# Design review: a nanobody against a VapC-family toxin

The surface that the nanobody covers is built largely from target helices, with greasy side chains lying among acidic and basic ones. The target is a type II toxin-antitoxin system VapC family toxin from bacteria; the sequence shown may be one domain of it. VapC proteins are the toxin halves of bacterial toxin-antitoxin pairs. Everything said here about structure and binding is computed from predicted complexes, and nothing has been measured.

Target sequence: MAPVFVLDSSALLAFLYGERGREQVQELLLKATLSRVSLRLHRLHLGEVYYVFYRKGGARVAETMLGDVGQLPVVVEDRVSPALMREAGRIKASYRVSYADAFAVGLARIRKGTLVSADRHEFTPVESAEEVAVNWIR

Starting nanobody, the first working design: QVQLVESGGGLVQAGGSLRLSCAASGSTFPIWRMGWYRQAPGKQRELVAAIIFGVLIKYADSVKGRFTLSRDNAKNTVYLQMNSLKPEDTAVYYCNVRVFGDYWGQGTQVTVSS

Structure prediction before any mutation:
Amino acid sequence: MAPVFVLDSSALLAFLYGERGREQVQELLLKATLSRVSLRLHRLHLGEVYYVFYRKGGARVAETMLGDVGQLPVVVEDRVSPALMREAGRIKASYRVSYADAFAVGLARIRKGTLVSADRHEFTPVESAEEVAVNWIR
Amino acid sequence: QVQLVESGGGLVQAGGSLRLSCAASGSTFPIWRMGWYRQAPGKQRELVAAIIFGVLIKYADSVKGRFTLSRDNAKNTVYLQMNSLKPEDTAVYYCNVRVFGDYWGQGTQVTVSS
Repeated sequence: MAPVFVLDSSALLAFLYGERGREQVQELLLKATLSRVSLRLHRLHLGEVYYVFYRKGGARVAETMLGDVGQLPVVVEDRVSPALMREAGRIKASYRVSYADAFAVGLARIRKGTLVSADRHEFTPVESAEEVAVNWIR
Repeated sequence: QVQLVESGGGLVQAGGSLRLSCAASGSTFPIWRMGWYRQAPGKQRELVAAIIFGVLIKYADSVKGRFTLSRDNAKNTVYLQMNSLKPEDTAVYYCNVRVFGDYWGQGTQVTVSS
């Protein structure tokens, strides 16, 4: 089975904006085209990227981003299953993270995958507690 | 802003080959999409081939197996190798670069005589 990686919004933004660490996201995307890894992204975190682009250039820019990102080899998860809700709820209750970030951790746990992130401030405590493995892009 | 330099069009007999080149400069962000569209007289502009985020190459069905898109990352340049050309491939070919918005080349004429 291909190893699973879950992108958060920081990882996707780093890739789209060409920030330091974008090369690691590019490597995972190339591996996903070859079916060597499975890349996942919850719609919630794609929505965070959407509003960043909406602020930058309105609906036109945000919709252009969605169209192009939608062609990438990334599985967008639409569902908040009861299991995901419980995992995200427990993480939110146990750590000082946003609810959205708790869902990123929860999804990675449900998929038995690695979280891909640039957001060391949010995720270092959950990594240290061994809630989730983290692939830091920078 | 983004500047595009296109080259490589011309007249060729059916069965022949041409290679188009498009070099992009001036972008401060990664190019999301870079490739070629074409427009024949009386028809709508259509995708020919594009590389998307440096990850995927997409081709129109009508050119698969005959055209090859490649990229020189160091020069931000894409090349369209067009083999086994047919009169139906006659069109103005436009380089397209997308980074937050679309940038278009001036177009280069490709004419394939029978």

Residues are numbered sequentially along each chain, not by an antibody scheme. In the starting model, the binder's CDR1 lays F29 and P30 on target Y17 and W32 on target F53, T64 and M65. CDR2 puts its F53 among target F15, L16, D68, V69 and L72. In CDR3, F100 covers target Y17, F53 and K56. Two binder arginines, R33 and R98, form salt bridges with target D68.

1. Trial 1 makes one change in CDR1, W32Y. The tryptophan rests on target F53, T64 and M65. The change is predicted to be deleterious, and the working design stays as it was. The model gives no trustworthy placement for Y32, so its contacts are unknown. Tyrosine's smaller, more polar side chain may fill this greasy spot less well while the rest of the binder is unchanged.

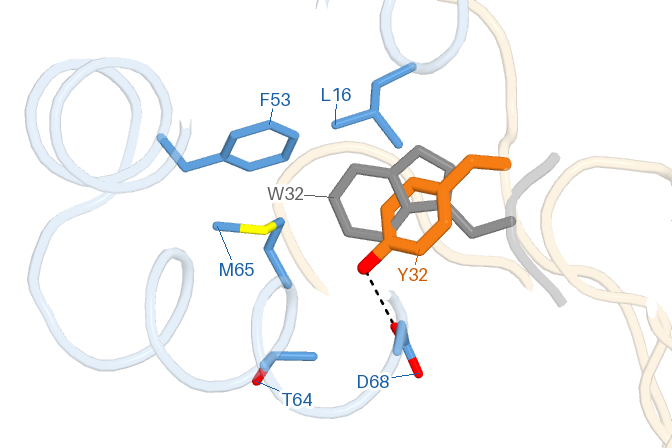
Close-up of W32Y, with the old side chain in gray, the new one in orange and target residues L16, F53, T64, M65 and D68 in blue. Each close-up shows one of several predicted models, with close polar atoms joined by dashes; the discussion ignores those that don't recur across predictions.

2. Trial 2 combines G54L and L56Y in CDR2 with R98N in CDR3. The backbone of G54 hydrogen-bonds to target Q26, L56 sits against target T33, and R98 touches T64 and pairs with D68. The triple variant is a much poorer predicted binder and is set aside. Its pose is too uncertain to read. Losing the positive charge of R98 opposite D68 may contribute, but the three changes cannot be separated.

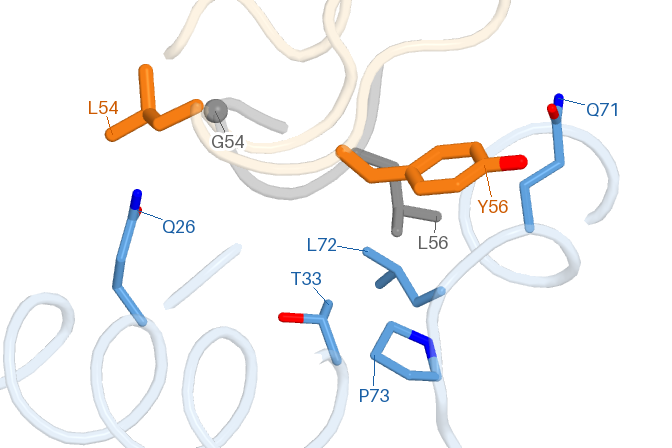
L56Y and G54L laid onto the earlier design's pose, near target Q26, T33, Q71, L72 and P73.

3. Trial 3 joins P30F and W32S in CDR1 with K58I in CDR2. P30 lies on target Y17 and G18, W32 on F53, T64 and M65, while K58 only grazes Q71. Together they are predicted to destabilize the complex strongly, so the working design is kept. No reliable contacts emerge. Serine is small and polar, and probably cannot replace the broad greasy surface of tryptophan, though the other changes may matter too.

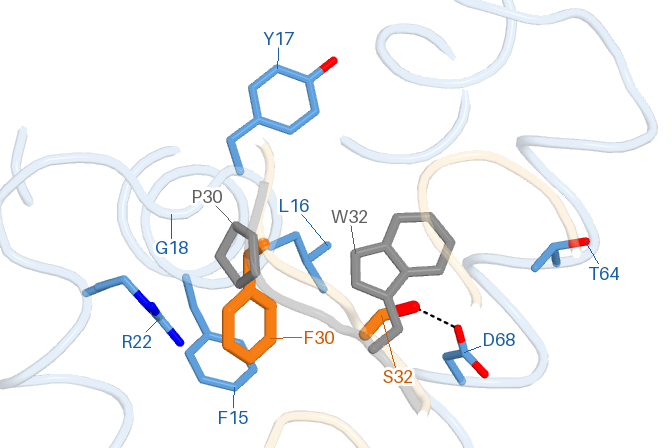
Close-up of P30F and W32S, with target F15, L16, Y17, G18, R22, T64 and D68.

4. Trial 4 brings together P30H, I52S and R98G, one change in each CDR. P30 covers target Y17 and G18, I52 covers Q71, and R98 holds D68 while touching T64. The set is predicted to be highly deleterious and goes no further. The new side chains cannot be placed with confidence. One plausible cost is that glycine has no charge to offer D68, but the blame may be shared.

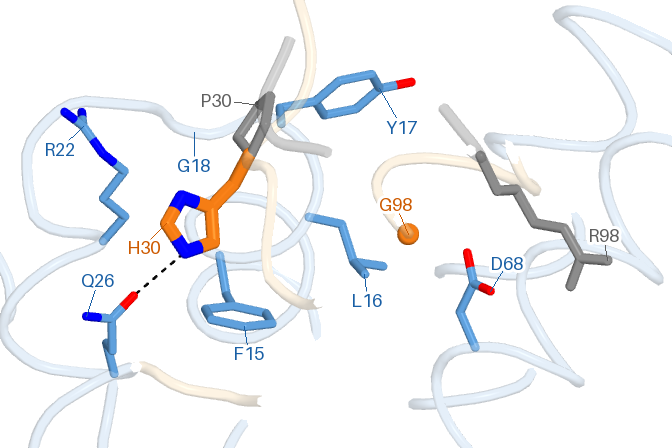
Close-up of P30H and R98G, with target F15, L16, Y17, G18, R22, Q26 and D68.

5. Trial 5 tests F29G, K58I and V99N together. F29 lies on target Y17, K58 makes only a marginal contact with Q71, and V99 has no lasting contact. The outcome is a far poorer predicted binder, and the earlier design remains in use. Again the model offers no dependable pose. Glycine removes the whole aromatic side chain that meets Y17, which is a likely but unisolated part of the loss.

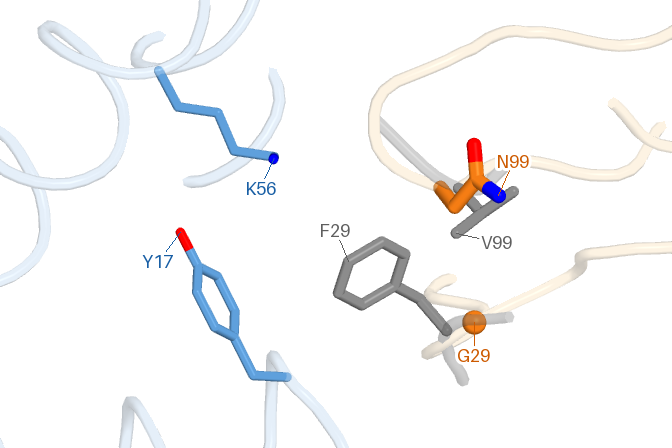
F29G and V99N laid onto the earlier design's pose, near target Y17 and K56.

6. Trial 6 makes the changes R33F, L56I and F100G. R33 forms a salt bridge with target D68, L56 touches T33, and F100 covers Y17, F53 and K56. This combination is predicted to destabilize the complex by a wide margin, leaving the working design in place. Its contacts cannot be resolved. It gives up both a positive charge facing D68 and an aromatic ring, and either loss could weigh heavily.

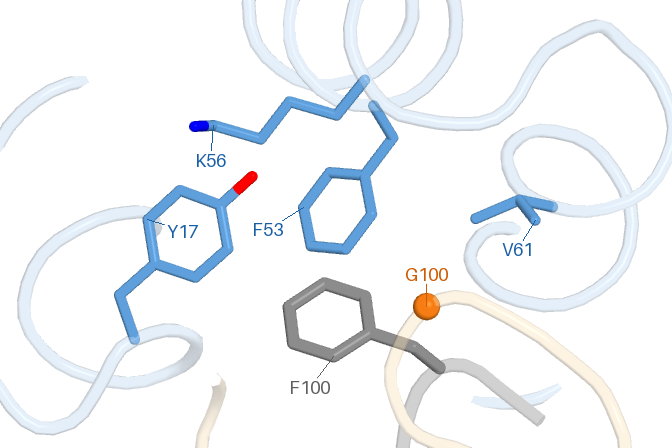
Close-up of F100G, with target Y17, F53, K56 and V61.

7. Trial 7 is a single CDR1 change, F29Y, at the ring resting on target Y17. It is predicted to stabilize the complex, and F29Y is carried forward. Y29 keeps its place on Y17, and also touches K56 and hydrogen-bonds to it. Elsewhere, R98 now packs against D68. The likely gain is that tyrosine keeps the aromatic contact while adding a polar group that K56 can use.

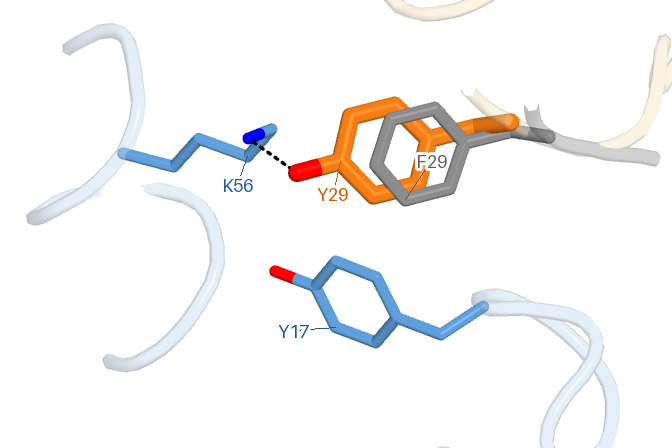
Close-up of F29Y, with target Y17 and K56.

8. Trial 8 returns to W32Y, now beside Y29. In this working design W32 touches target L16, F53, T64, M65 and D68, and hydrogen-bonds to the backbone of L16. The change is predicted to be strongly deleterious, so W32 stays. Where Y32 would sit is unclear. With so many contacts resting on the tryptophan, a smaller ring may simply cover too little in this arrangement.

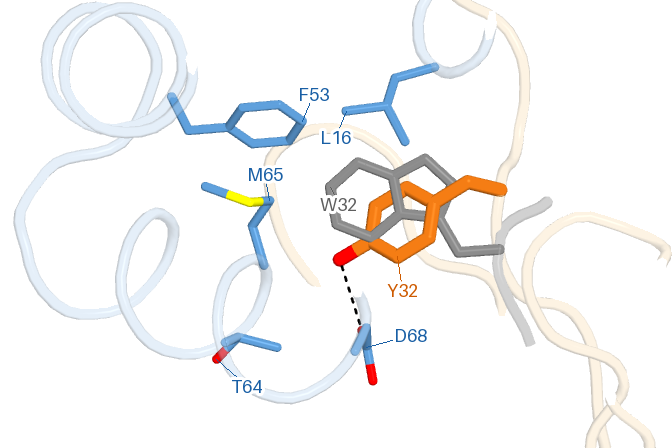
Close-up of W32Y in the Y29 background, with target L16, F53, T64, M65 and D68.

9. Trial 9 changes the binder's own F53, in CDR2, to tryptophan: F53W. The phenylalanine sits among target F15, L16, D68, V69 and L72. The variant is a poorer predicted binder and is not kept. W53 gains a hydrogen bond to the backbone of D68 but no longer touches V69, and binder W32 loses L16. The bulkier ring may fit this crowded spot less comfortably.

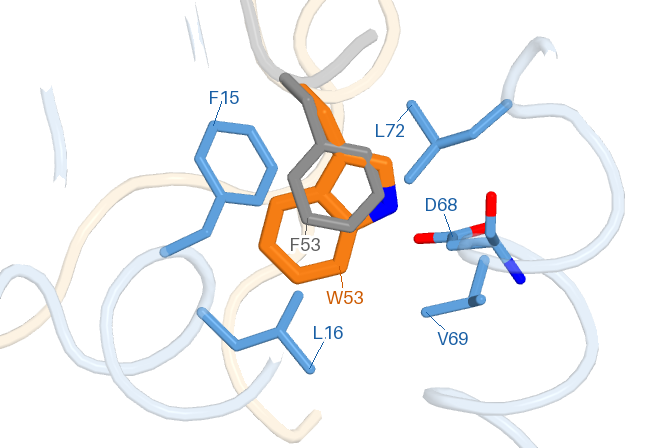
Close-up of the binder's F53W, with target F15, L16, D68, V69 and L72.

10. Trial 10 combines I31V, W32Y and R98P. I31 has no lasting contact, W32 has the broad set described in trial 8, and R98 pairs with D68 and touches T64. The triple change is predicted to stabilize the complex greatly and becomes the working design. The whole pose shifts. Y32 hydrogen-bonds to D68 and rests on it, L16 and F53; P98 meets V61; R33 now packs on T64 and D68, and I52 on D68. Y29 loses Y17 and K56. Perhaps R33 alone can satisfy D68's charge here, leaving position 98 free for a greasy contact. No single change can claim the gain, although W32Y fails without the other two.

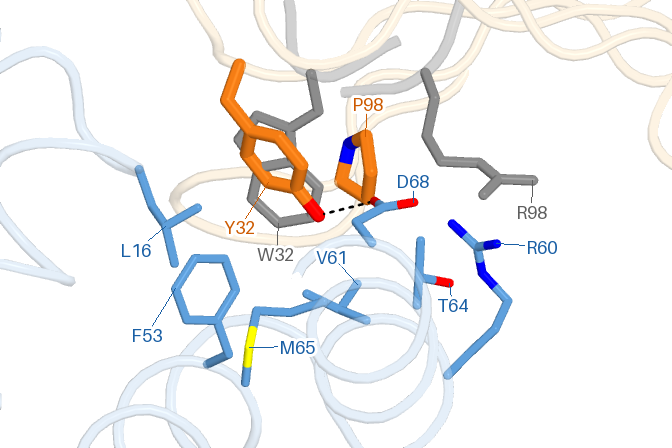
Close-up of W32Y and R98P, with target L16, F53, R60, V61, T64, M65 and D68.

11. Trial 11 tries F100Y in CDR3, where the phenylalanine rests on target Y17. The change is predicted to be neutral, and F100 is retained. Y100 stays on Y17 and adds a hydrogen bond to its backbone. That bond may do little more than repay the cost of taking a polar group out of water.

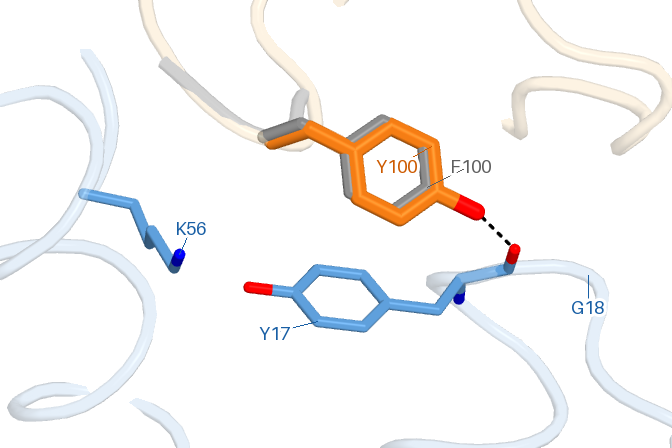
Close-up of F100Y, with target Y17, G18 and K56.

12. Trial 12 groups Y32F, I52V and P98Y. Y32 touches target L16, F53 and D68 and hydrogen-bonds to D68; I52 also meets D68, and P98 covers V61. The result is a far poorer predicted binder, so none of the three is adopted. No firm pose is available. Phenylalanine cannot make the hydrogen bond to D68, a probable cost, but the larger side chain at 98 may also hurt.

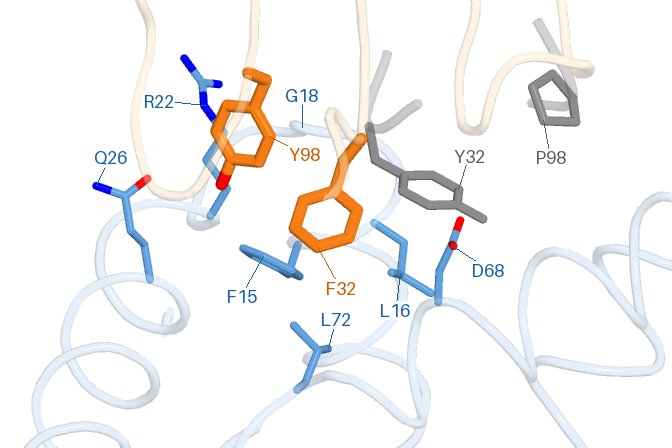
Close-up of Y32F and P98Y, with target F15, L16, G18, R22, Q26, D68 and L72.

13. Trial 13 joins T28D, Y29F and L56I. T28 has no lasting contact, Y29 now rests on target G18, and L56 on Q71. Together they are predicted to be beneficial, and all three enter the working design. F29 reaches R22 as well as G18, I56 stays on Q71, and D28 touches nothing steadily. In the shifted pose tyrosine had already lost K56, so the plainer ring may give up little. The share of each change is unknown.

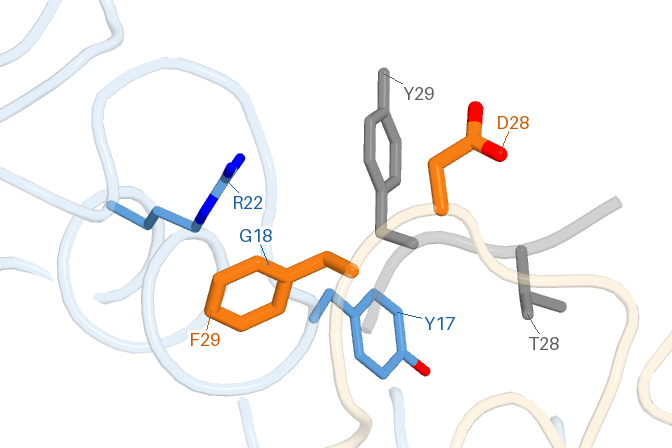
Close-up of Y29F and T28D, with target Y17, G18 and R22.

14. Trial 14 puts a larger ring at the CDR3 position over target Y17: F100W. The expected effect on binding is close to nil, and phenylalanine stays. W100 keeps Y17 and hydrogen-bonds to its backbone, while F29 loses its contact with R22. The small gain and small loss may cancel.

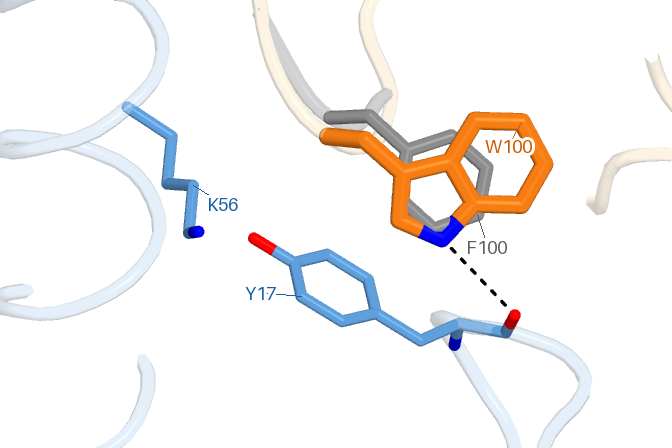
Close-up of F100W, with target Y17 and K56.

15. Trial 15 combines Y32R, the binder's F53L, and F100W. Y32 bonds to target D68 and touches L16 and F53; binder F53 lies among F15, L16, D68 and L72; F100 rests on Y17. The variant is predicted to destabilize the complex severely and is dropped. R32 turns to F15, L16, G18 and Q26, leaves D68, and brings its positive charge close to that of R22, a likely penalty. L53 loses L16. Since F100W alone is neutral, suspicion falls on the other two changes, singly or together.

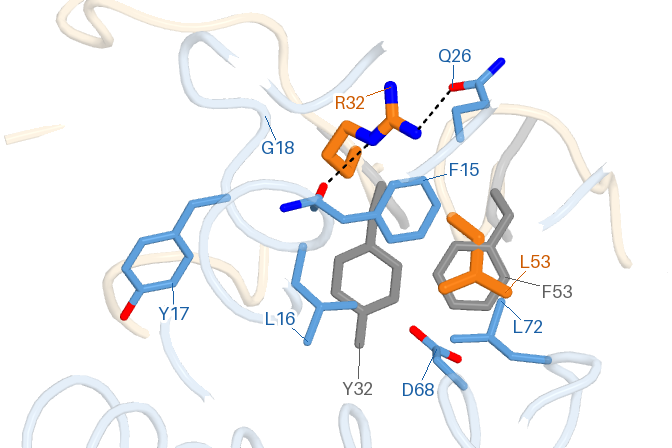
Close-up of Y32R and the binder's F53L, with target F15, L16, Y17, G18, Q26, D68 and L72.

16. Trial 16 makes three CDR3 changes, P98D, V99L and D102P. P98 touches target V61, V99 touches Y17, and D102 forms a salt bridge with R60 while also meeting V61. The set is predicted to be highly deleterious, and the working design stands. The model settles on no clear pose. Proline cannot replace the negative charge facing R60, a likely loss, though the other changes may add to it.

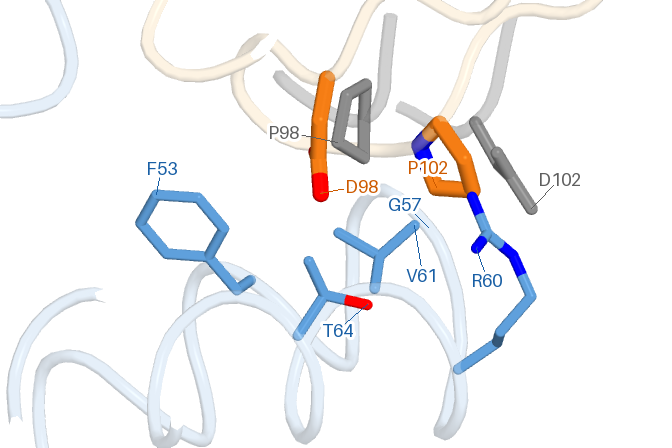
P98D and D102P laid onto the earlier design's pose, near target F53, G57, R60, V61 and T64.

The best design overall is the one adopted in trial 13. It is a far better predicted binder than the start, from which it differs by T28D, I31V, W32Y, L56I and R98P.

Final nanobody: QVQLVESGGGLVQAGGSLRLSCAASGSDFPVYRMGWYRQAPGKQRELVAAIIFGVIIKYADSVKGRFTLSRDNAKNTVYLQMNSLKPEDTAVYYCNVPVFGDYWGQGTQVTVSS

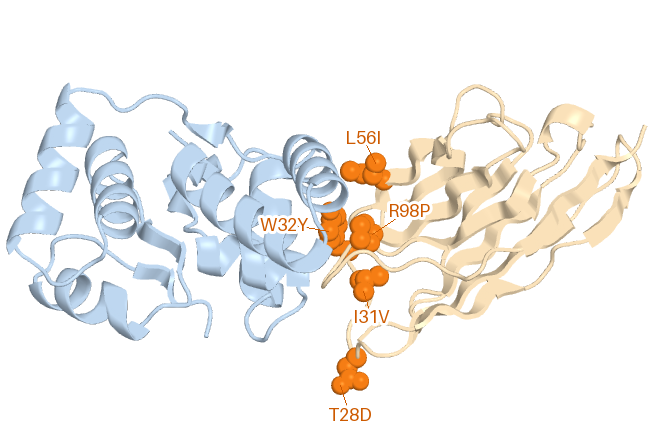
The whole final complex, with the target in pale blue, the binder in pale orange and the side chains that differ from the start as orange spheres.

What this target wants, as far as the predictions favor anything, is greasy and aromatic cover around two charged anchors. Target D68 calls for a positive partner, which R33 supplies, and in the final pose Y32 adds a hydrogen bond. Target R60 calls for a negative one, supplied by D102, with further hydrogen bonds from Y37 and N96.

Around these anchors, position 53 of the binder favors phenylalanine: tryptophan is predicted to be worse, and leucine appears only in a failed combination. Position 100 accepts phenylalanine, tyrosine or tryptophan about equally, while glycine fails in company. Position 29 suits an aromatic ring, with tyrosine useful when K56 is within reach. Position 98 depends on the pose: arginine serves the starting one, and proline, resting on V61, serves the final one.

Position 32 teaches the most caution. Tyrosine is predicted to hurt beside R98, yet belongs to the much better combination with V31 and P98, so these residues are best judged together. The predictions advise against placing positive charge near R22, stripping away the charges that face D68 and R60, or trading interface rings for small side chains, though most of these warnings come from combined changes and remain tentative.